Substitutions in a nanobody against a bacterial protein

The target is a bacterial gluconate 2-dehydrogenase subunit 3 family protein.

Target sequence: MQRVFCAVVTTVVPEAAQLDAAGWTDLERIVERALADRPTSLRRGLKLFLRLIDLIAVARYARRFSALDAARRARLLAYIERAPLLLMRRGLWGLRTLAFMGYYGRPTAAREIGYRADPRGWDVRR

Starting nanobody, numbered sequentially rather than by an antibody scheme: DVQLVESGGGLVQPGGSLRLSCAASESISSYDPLAWYRQGPGEQRELVAVIFSGDVTDYADSVKGRFTISRDNAKNMVYLLMSNLRPEDTAVYYCNRFYYEPWGQGTQVTVSS

All structures and binding outcomes here are computed, not measured.

Where does the nanobody's Asp58Leu mutant land relative to the starting design?

Result: Far below it in predicted binding. In CDR2, Asp58 rests against target Trp93 and Phe100 and forms a salt bridge with target Arg96. Leucine cannot pair with that charge, which may be why no reliable pose emerges. The starting sequence remains the working design.

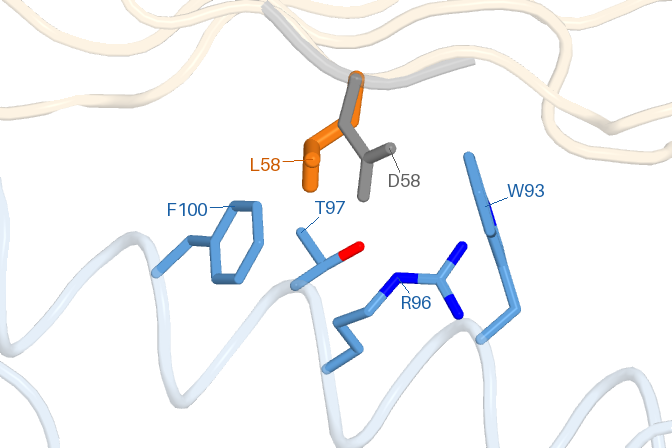
Asp58Leu overlaid on the earlier pose, with the old side chain gray, the new one orange, and target Trp93, Arg96, Thr97 and Phe100 blue. In every panel, a dashed line is a polar contact in that particular model; the discussion ignores those that don't recur across predictions.

Would the Gly54Lys mutant bind less well than the working design?

Result: Yes, far less well, by prediction. Gly54 in CDR2 only grazes target Ile113, and the mutant's placement is uncertain, so contacts explain little. The loop may need glycine's small size or backbone freedom.

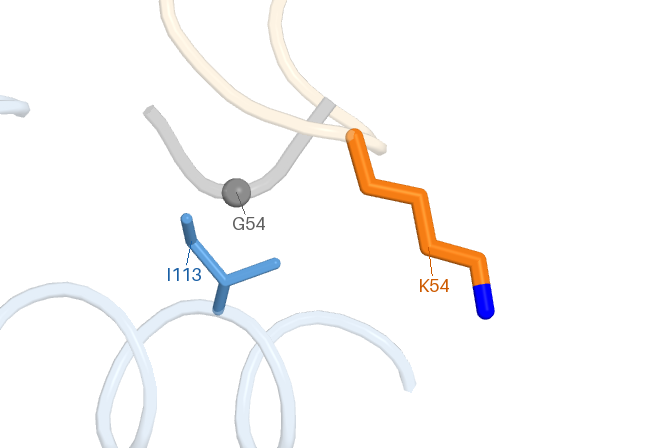
Gly54Lys overlaid on the earlier pose, beside target Ile113.

Is Phe52Trp predicted to strengthen or weaken binding?

Result: It is predicted to weaken it greatly. Phe52 in CDR2 lies against Thr97, Phe100 and Met101 on a target helix. The mutant has no dependable pose, perhaps because tryptophan's larger ring system fits this mostly nonpolar patch poorly.

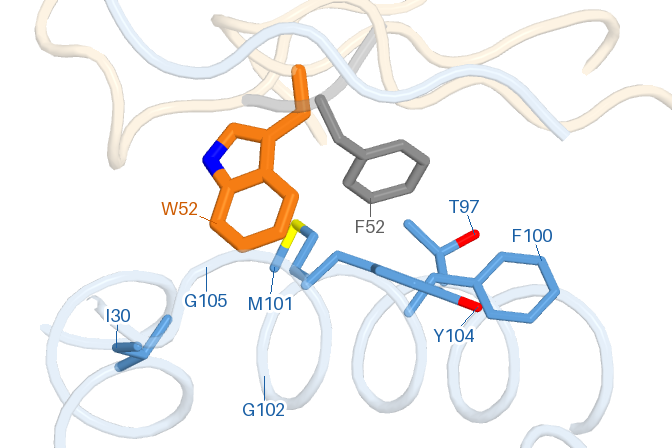
Phe52Trp with target residues including Thr97, Phe100, Met101 and Tyr104.

Does the Phe52Leu mutant show enhanced affinity over the working design?

Result: No, predicted affinity is sharply diminished. Leucine offers the same patch a smaller hydrophobic side chain with no flat ring, and no clear binding arrangement results. Together with tryptophan, this suggests that shape matters as well as hydrophobicity.

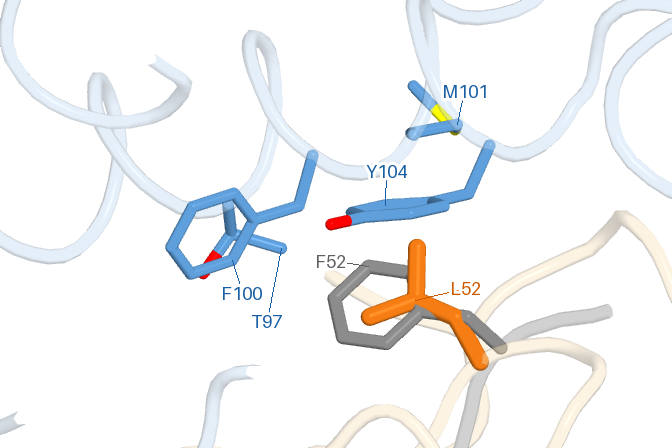
Phe52Leu with target Thr97, Phe100, Met101 and Tyr104.

How does the Asp58Tyr mutant bind compared with the working design?

Result: It is expected to bind far more weakly. Tyrosine might seem to suit the target's aromatic Trp93 and Phe100, but the mutant cannot be placed reliably. Like leucine, tyrosine lacks the charge for target Arg96, a plausible shared cause.

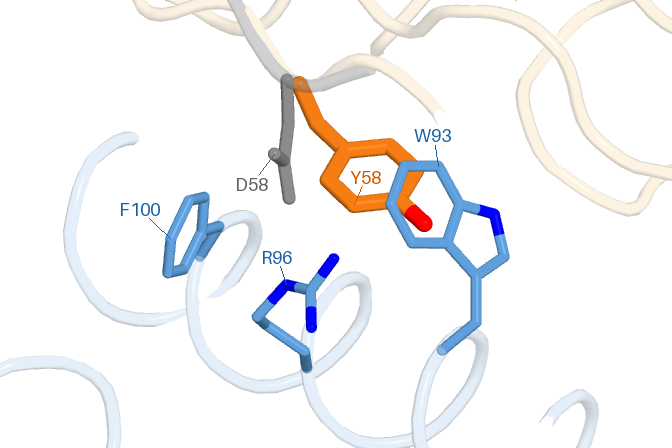
Asp58Tyr overlaid on the earlier pose, with target Trp93, Arg96 and Phe100.

Could Tyr99Phe boost the nanobody's hold on the target?

Result: No, predicted binding falls steeply. Tyr99 in CDR3 leans on target Leu42. Phenylalanine removes only the hydroxyl, yet the pose becomes uncertain. That hydroxyl has no evident partner in the working design, so the contacts leave this loss unexplained.

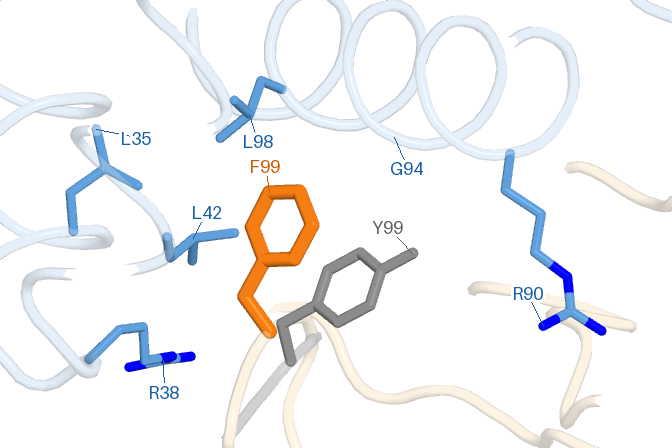
Tyr99Phe with target residues including Arg38, Leu42 and Arg90.

Where does the Pro33Leu mutant land relative to the working design?

Result: Far below it in computed binding, with no settled pose. Pro33 in CDR1 sits against target Met101. Leucine is also nonpolar, but it is bulkier and releases proline's constraint on the backbone, and either change could disturb the loop's fit.

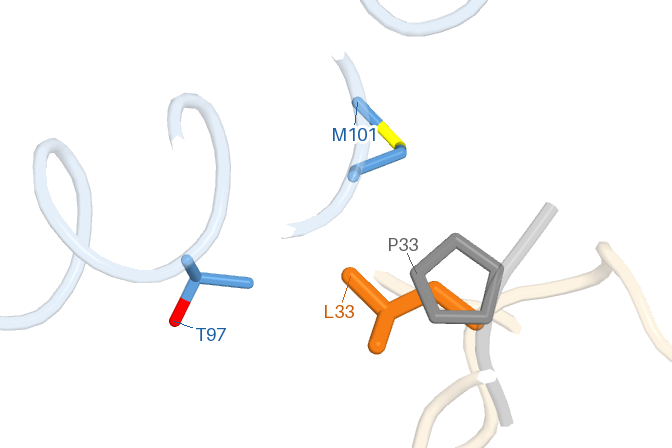
Pro33Leu with target Thr97 and Met101.

Would the Tyr99Lys mutant bind less well than the working design?

Result: Yes, it is predicted to bind far less well. A flexible, positive side chain replaces the ring against target Leu42, and no trustworthy pose remains. Since phenylalanine also fares badly, the position may need both ring and hydroxyl.

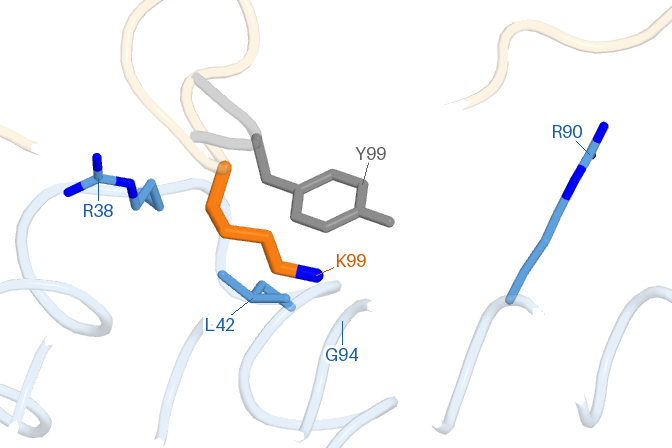
Tyr99Lys overlaid on the earlier pose, with target Arg38, Leu42, Arg90 and Gly94.

Is Tyr59Met predicted to strengthen or weaken binding?

Result: It is predicted to strengthen it, and this mutant becomes the working design. Tyr59 in CDR2 only brushes target Trp93 and Arg96, and the slimmer, more flexible methionine brushes just Trp93. Elsewhere, binder Tyr31 loses its hydrogen bond to target Arg33. These changes do not account for the gain.

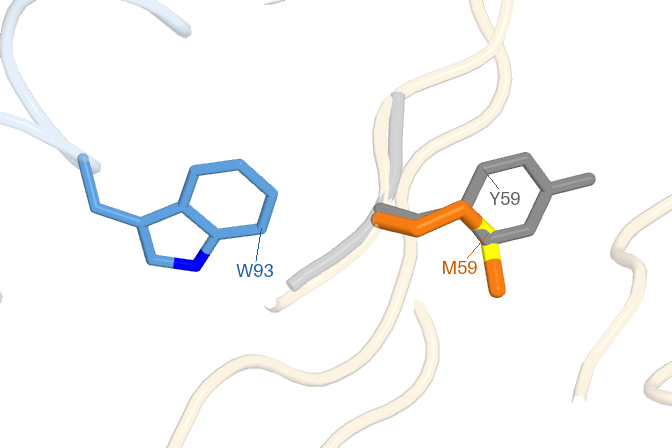
Tyr59Met beside target Trp93.

With Met59 in place, does Asp58Leu enhance affinity over the working design?

Result: No, computed affinity is again greatly diminished, and the pose is unresolved. Asp58 still meets target Trp93 and Phe100 and pairs with target Arg96. Met59 apparently cannot compensate for removing that charge.

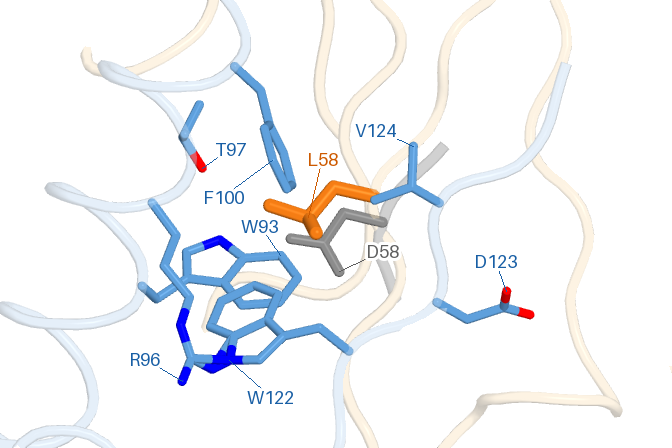
Asp58Leu with target residues including Trp93, Arg96 and Phe100.

How does the Phe52Ile mutant bind compared with the working design?

Result: It is modelled as binding more weakly. Isoleucine keeps contact with target Phe100 and Met101 but loses Thr97. Packing shifts elsewhere too: binder Pro33 gains target Thr97, binder Val50 gains target Trp93, binder Tyr31 trades target Arg33 for Gly105, and binder Phe98 loses target Leu98. Phenylalanine seems to span this patch better than a branched side chain.

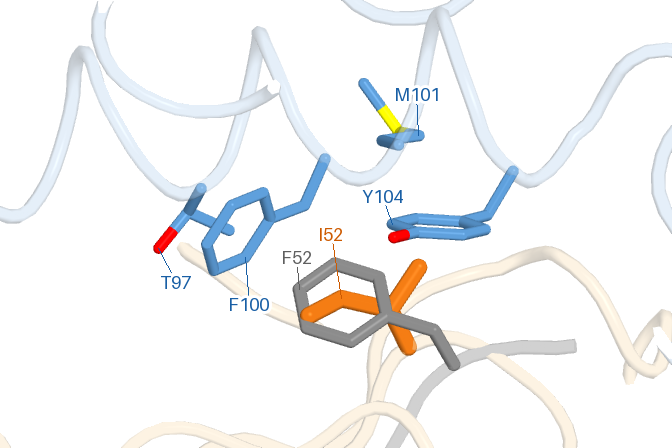
Phe52Ile with target Thr97, Phe100, Met101 and Tyr104.

Could the nanobody substitution Tyr100Phe boost binding?

Result: No, predicted binding stays about level, and the working design keeps Tyr100. This CDR3 tyrosine skims target Asp37 and Arg38, whereas phenylalanine settles against Arg38. Binder Asp58 also gains a hydrogen bond to target Trp93. The hydroxyl appears dispensable, and the added contacts bring no clear benefit.

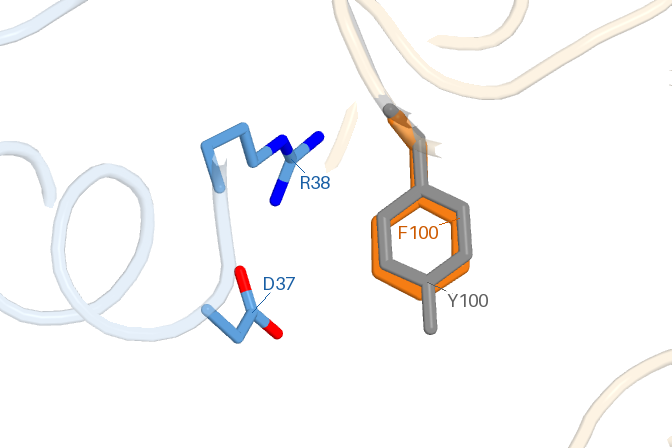
Tyr100Phe with target Asp37 and Arg38.

Where does the Phe98Met mutant land relative to the working design?

Result: Far below it in predicted binding. Phe98 in CDR3 covers target Gly94, Thr97 and Leu98, while its backbone hydrogen-bonds to target Arg38. The mutant has no convincing pose. Glycine leaves room on a helix surface that a flat ring may fill better than flexible methionine.

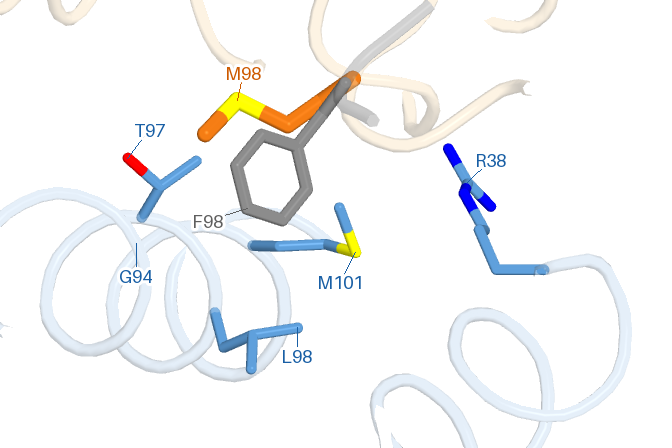
Phe98Met overlaid on the earlier pose, with target Arg38, Gly94, Thr97, Leu98 and Met101.

Would the Val50Ile mutant bind less well than the working design?

Result: No, it is predicted to bind better, and Ile50 joins Met59 in the working design. Val50 in CDR2 lightly touches target Trp93 and Thr97, while the slightly larger isoleucine grazes only Thr97. The benefit may therefore be indirect. Binder Asp58 gains a hydrogen bond to target Trp93, and binder Tyr99 gains packing against target Pro39 and a hydrogen bond to target Ser41. Binder Arg97 also no longer sits close to the like charge of target Arg38.

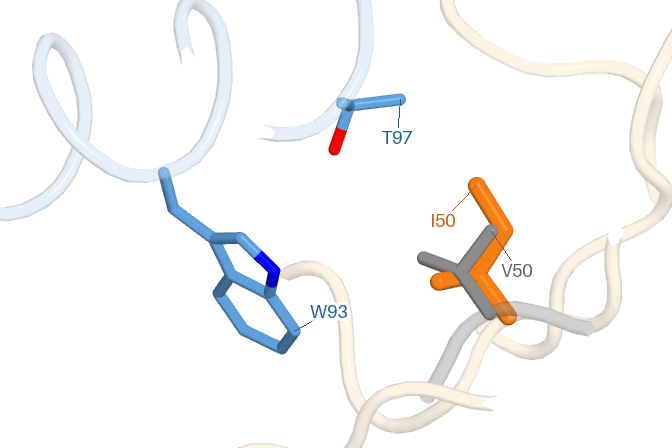
Val50Ile with target Trp93 and Thr97.

With Ile50 and Met59 present, is Asp58Leu predicted to strengthen or weaken binding?

Result: It is predicted to weaken it. Leucine nestles against target Trp93, Arg96 and Phe100, and binder Ile50 and Val56 gain packing nearby. However, the salt bridge to Arg96 and the hydrogen bond to Trp93 disappear. Extra nonpolar contact apparently does not repay those losses.

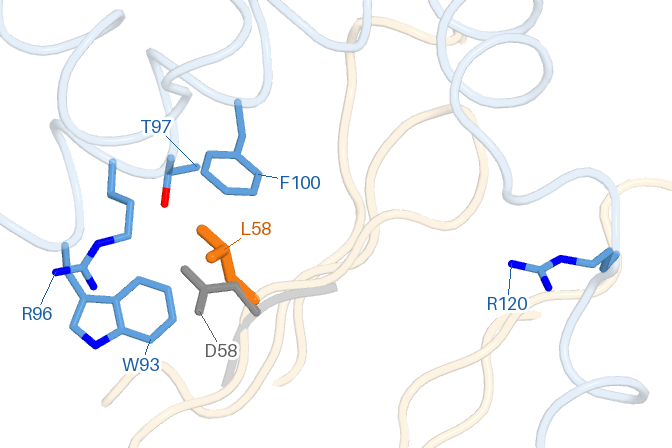
Asp58Leu with target Trp93, Arg96, Thr97, Phe100 and Arg120.

Does the Asp58Thr mutant show enhanced affinity over the working design?

Result: No, expected affinity is much diminished, and the mutant's position is unclear. Threonine is small and can form hydrogen bonds, but it cannot reproduce aspartate's salt bridge to target Arg96. Alongside leucine and tyrosine, it points to negative charge as the likely requirement.

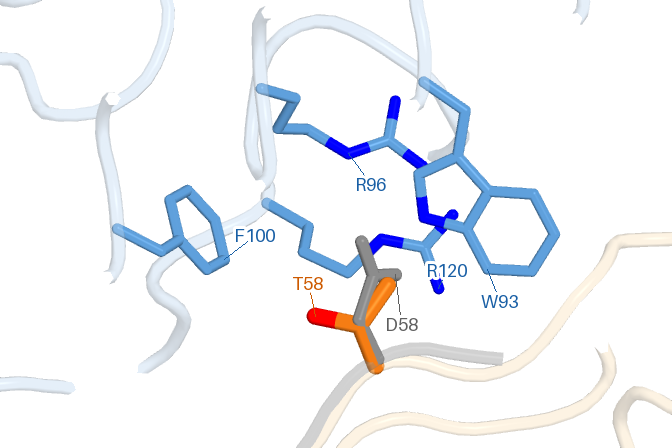
Asp58Thr overlaid on the earlier pose, with target Trp93, Arg96, Phe100 and Arg120.

How does the Asp55Gly mutant bind compared with the working design?

Result: It is predicted to bind more weakly. Neither residue at this CDR2 position makes a lasting target contact. Binder Ile50 gains packing against target Trp93 and Thr97, but binder Arg97 again approaches target Arg38. That repulsion or a looser loop might contribute, though direct contacts offer no explanation.

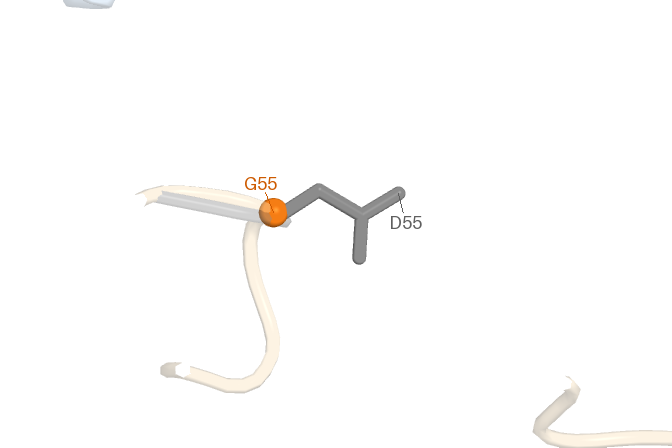
Asp55Gly, with no target residue near enough to be drawn.

Could Phe98Met boost binding now that the working design carries Ile50?

Result: No, computed binding again drops sharply, with no secure pose. Phe98 here lies against target Thr97 and Leu98 and retains its backbone hydrogen bond to target Arg38. Methionine still seems a poor substitute for the ring.

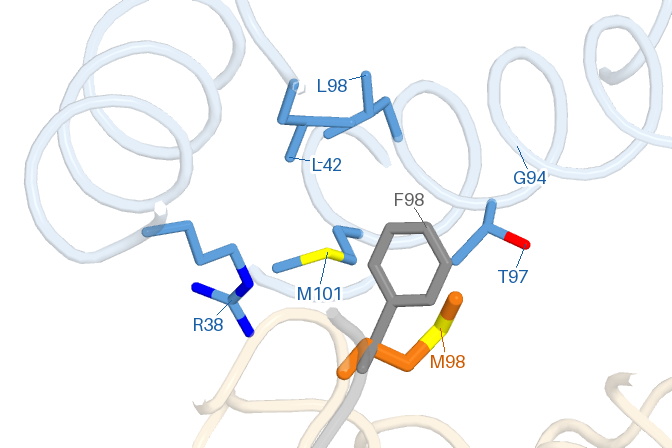
Phe98Met overlaid on the earlier pose, with target residues including Arg38, Thr97 and Leu98.

Where does the Phe98Leu mutant land relative to the working design?

Result: Below it in predicted binding. Leucine preserves the backbone hydrogen bond to target Arg38 and contact with target Thr97, but exchanges target Leu98 for Met101. Binder Tyr99 loses target Pro39 and Ser41, and binder Tyr100 loses its packing against target Arg38. The phenylalanine ring may thus help position its CDR3 neighbors.

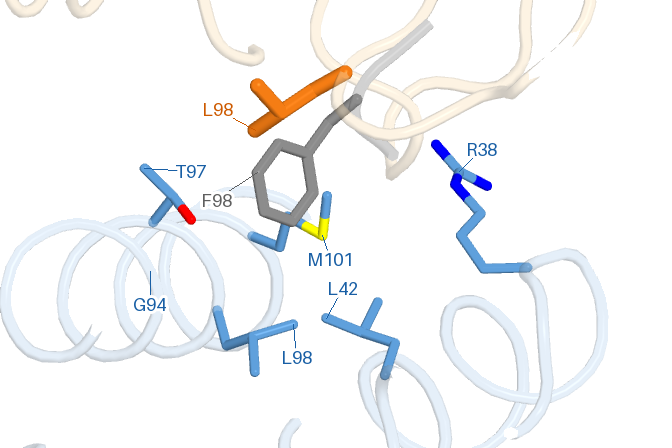
Phe98Leu with target residues including Arg38, Thr97, Leu98 and Met101.

The best design overall carries Val50Ile and Tyr59Met. Its predicted binding is far better than that of the starting nanobody, with moderate confidence in the modelled interface.

Final sequence: DVQLVESGGGLVQPGGSLRLSCAASESISSYDPLAWYRQGPGEQRELVAIIFSGDVTDMADSVKGRFTISRDNAKNMVYLLMSNLRPEDTAVYYCNRFYYEPWGQGTQVTVSS

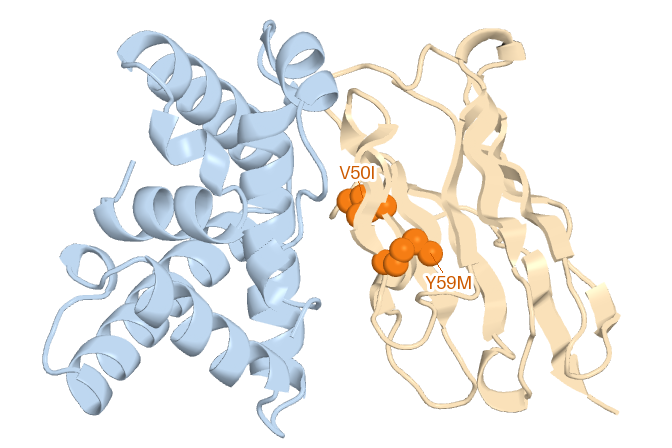
The whole final complex, with the target pale blue, the binder pale orange, and the Ile50 and Met59 side chains as orange spheres.

Against this target, the predictions favor aromatic packing on its helical surface, supported by charge pairing. The binder's Phe52 covers target Thr97, Phe100 and Met101, and its Phe98 meets target Thr97 and Leu98. Binder position 58 favors aspartate to pair with target Arg96, and position 99 favors tyrosine beside target Pro39, Ser41 and Leu42. Isoleucine at 50 and methionine at 59 improve predicted binding despite little direct contact, while position 100 accepts tyrosine or phenylalanine. Binder Tyr31, Asp32, Gln44, Leu47 and Val56 also contribute contacts, including a salt bridge from Asp32 to target Arg38, but their preferences are untested.

The predictions argue against neutral side chains at binder position 58, larger or aliphatic ones at 52, and losing the ring at 98 or the hydroxyl at 99. They also favor leaving Pro33, Gly54 and Asp55 in place, possibly to preserve loop shape.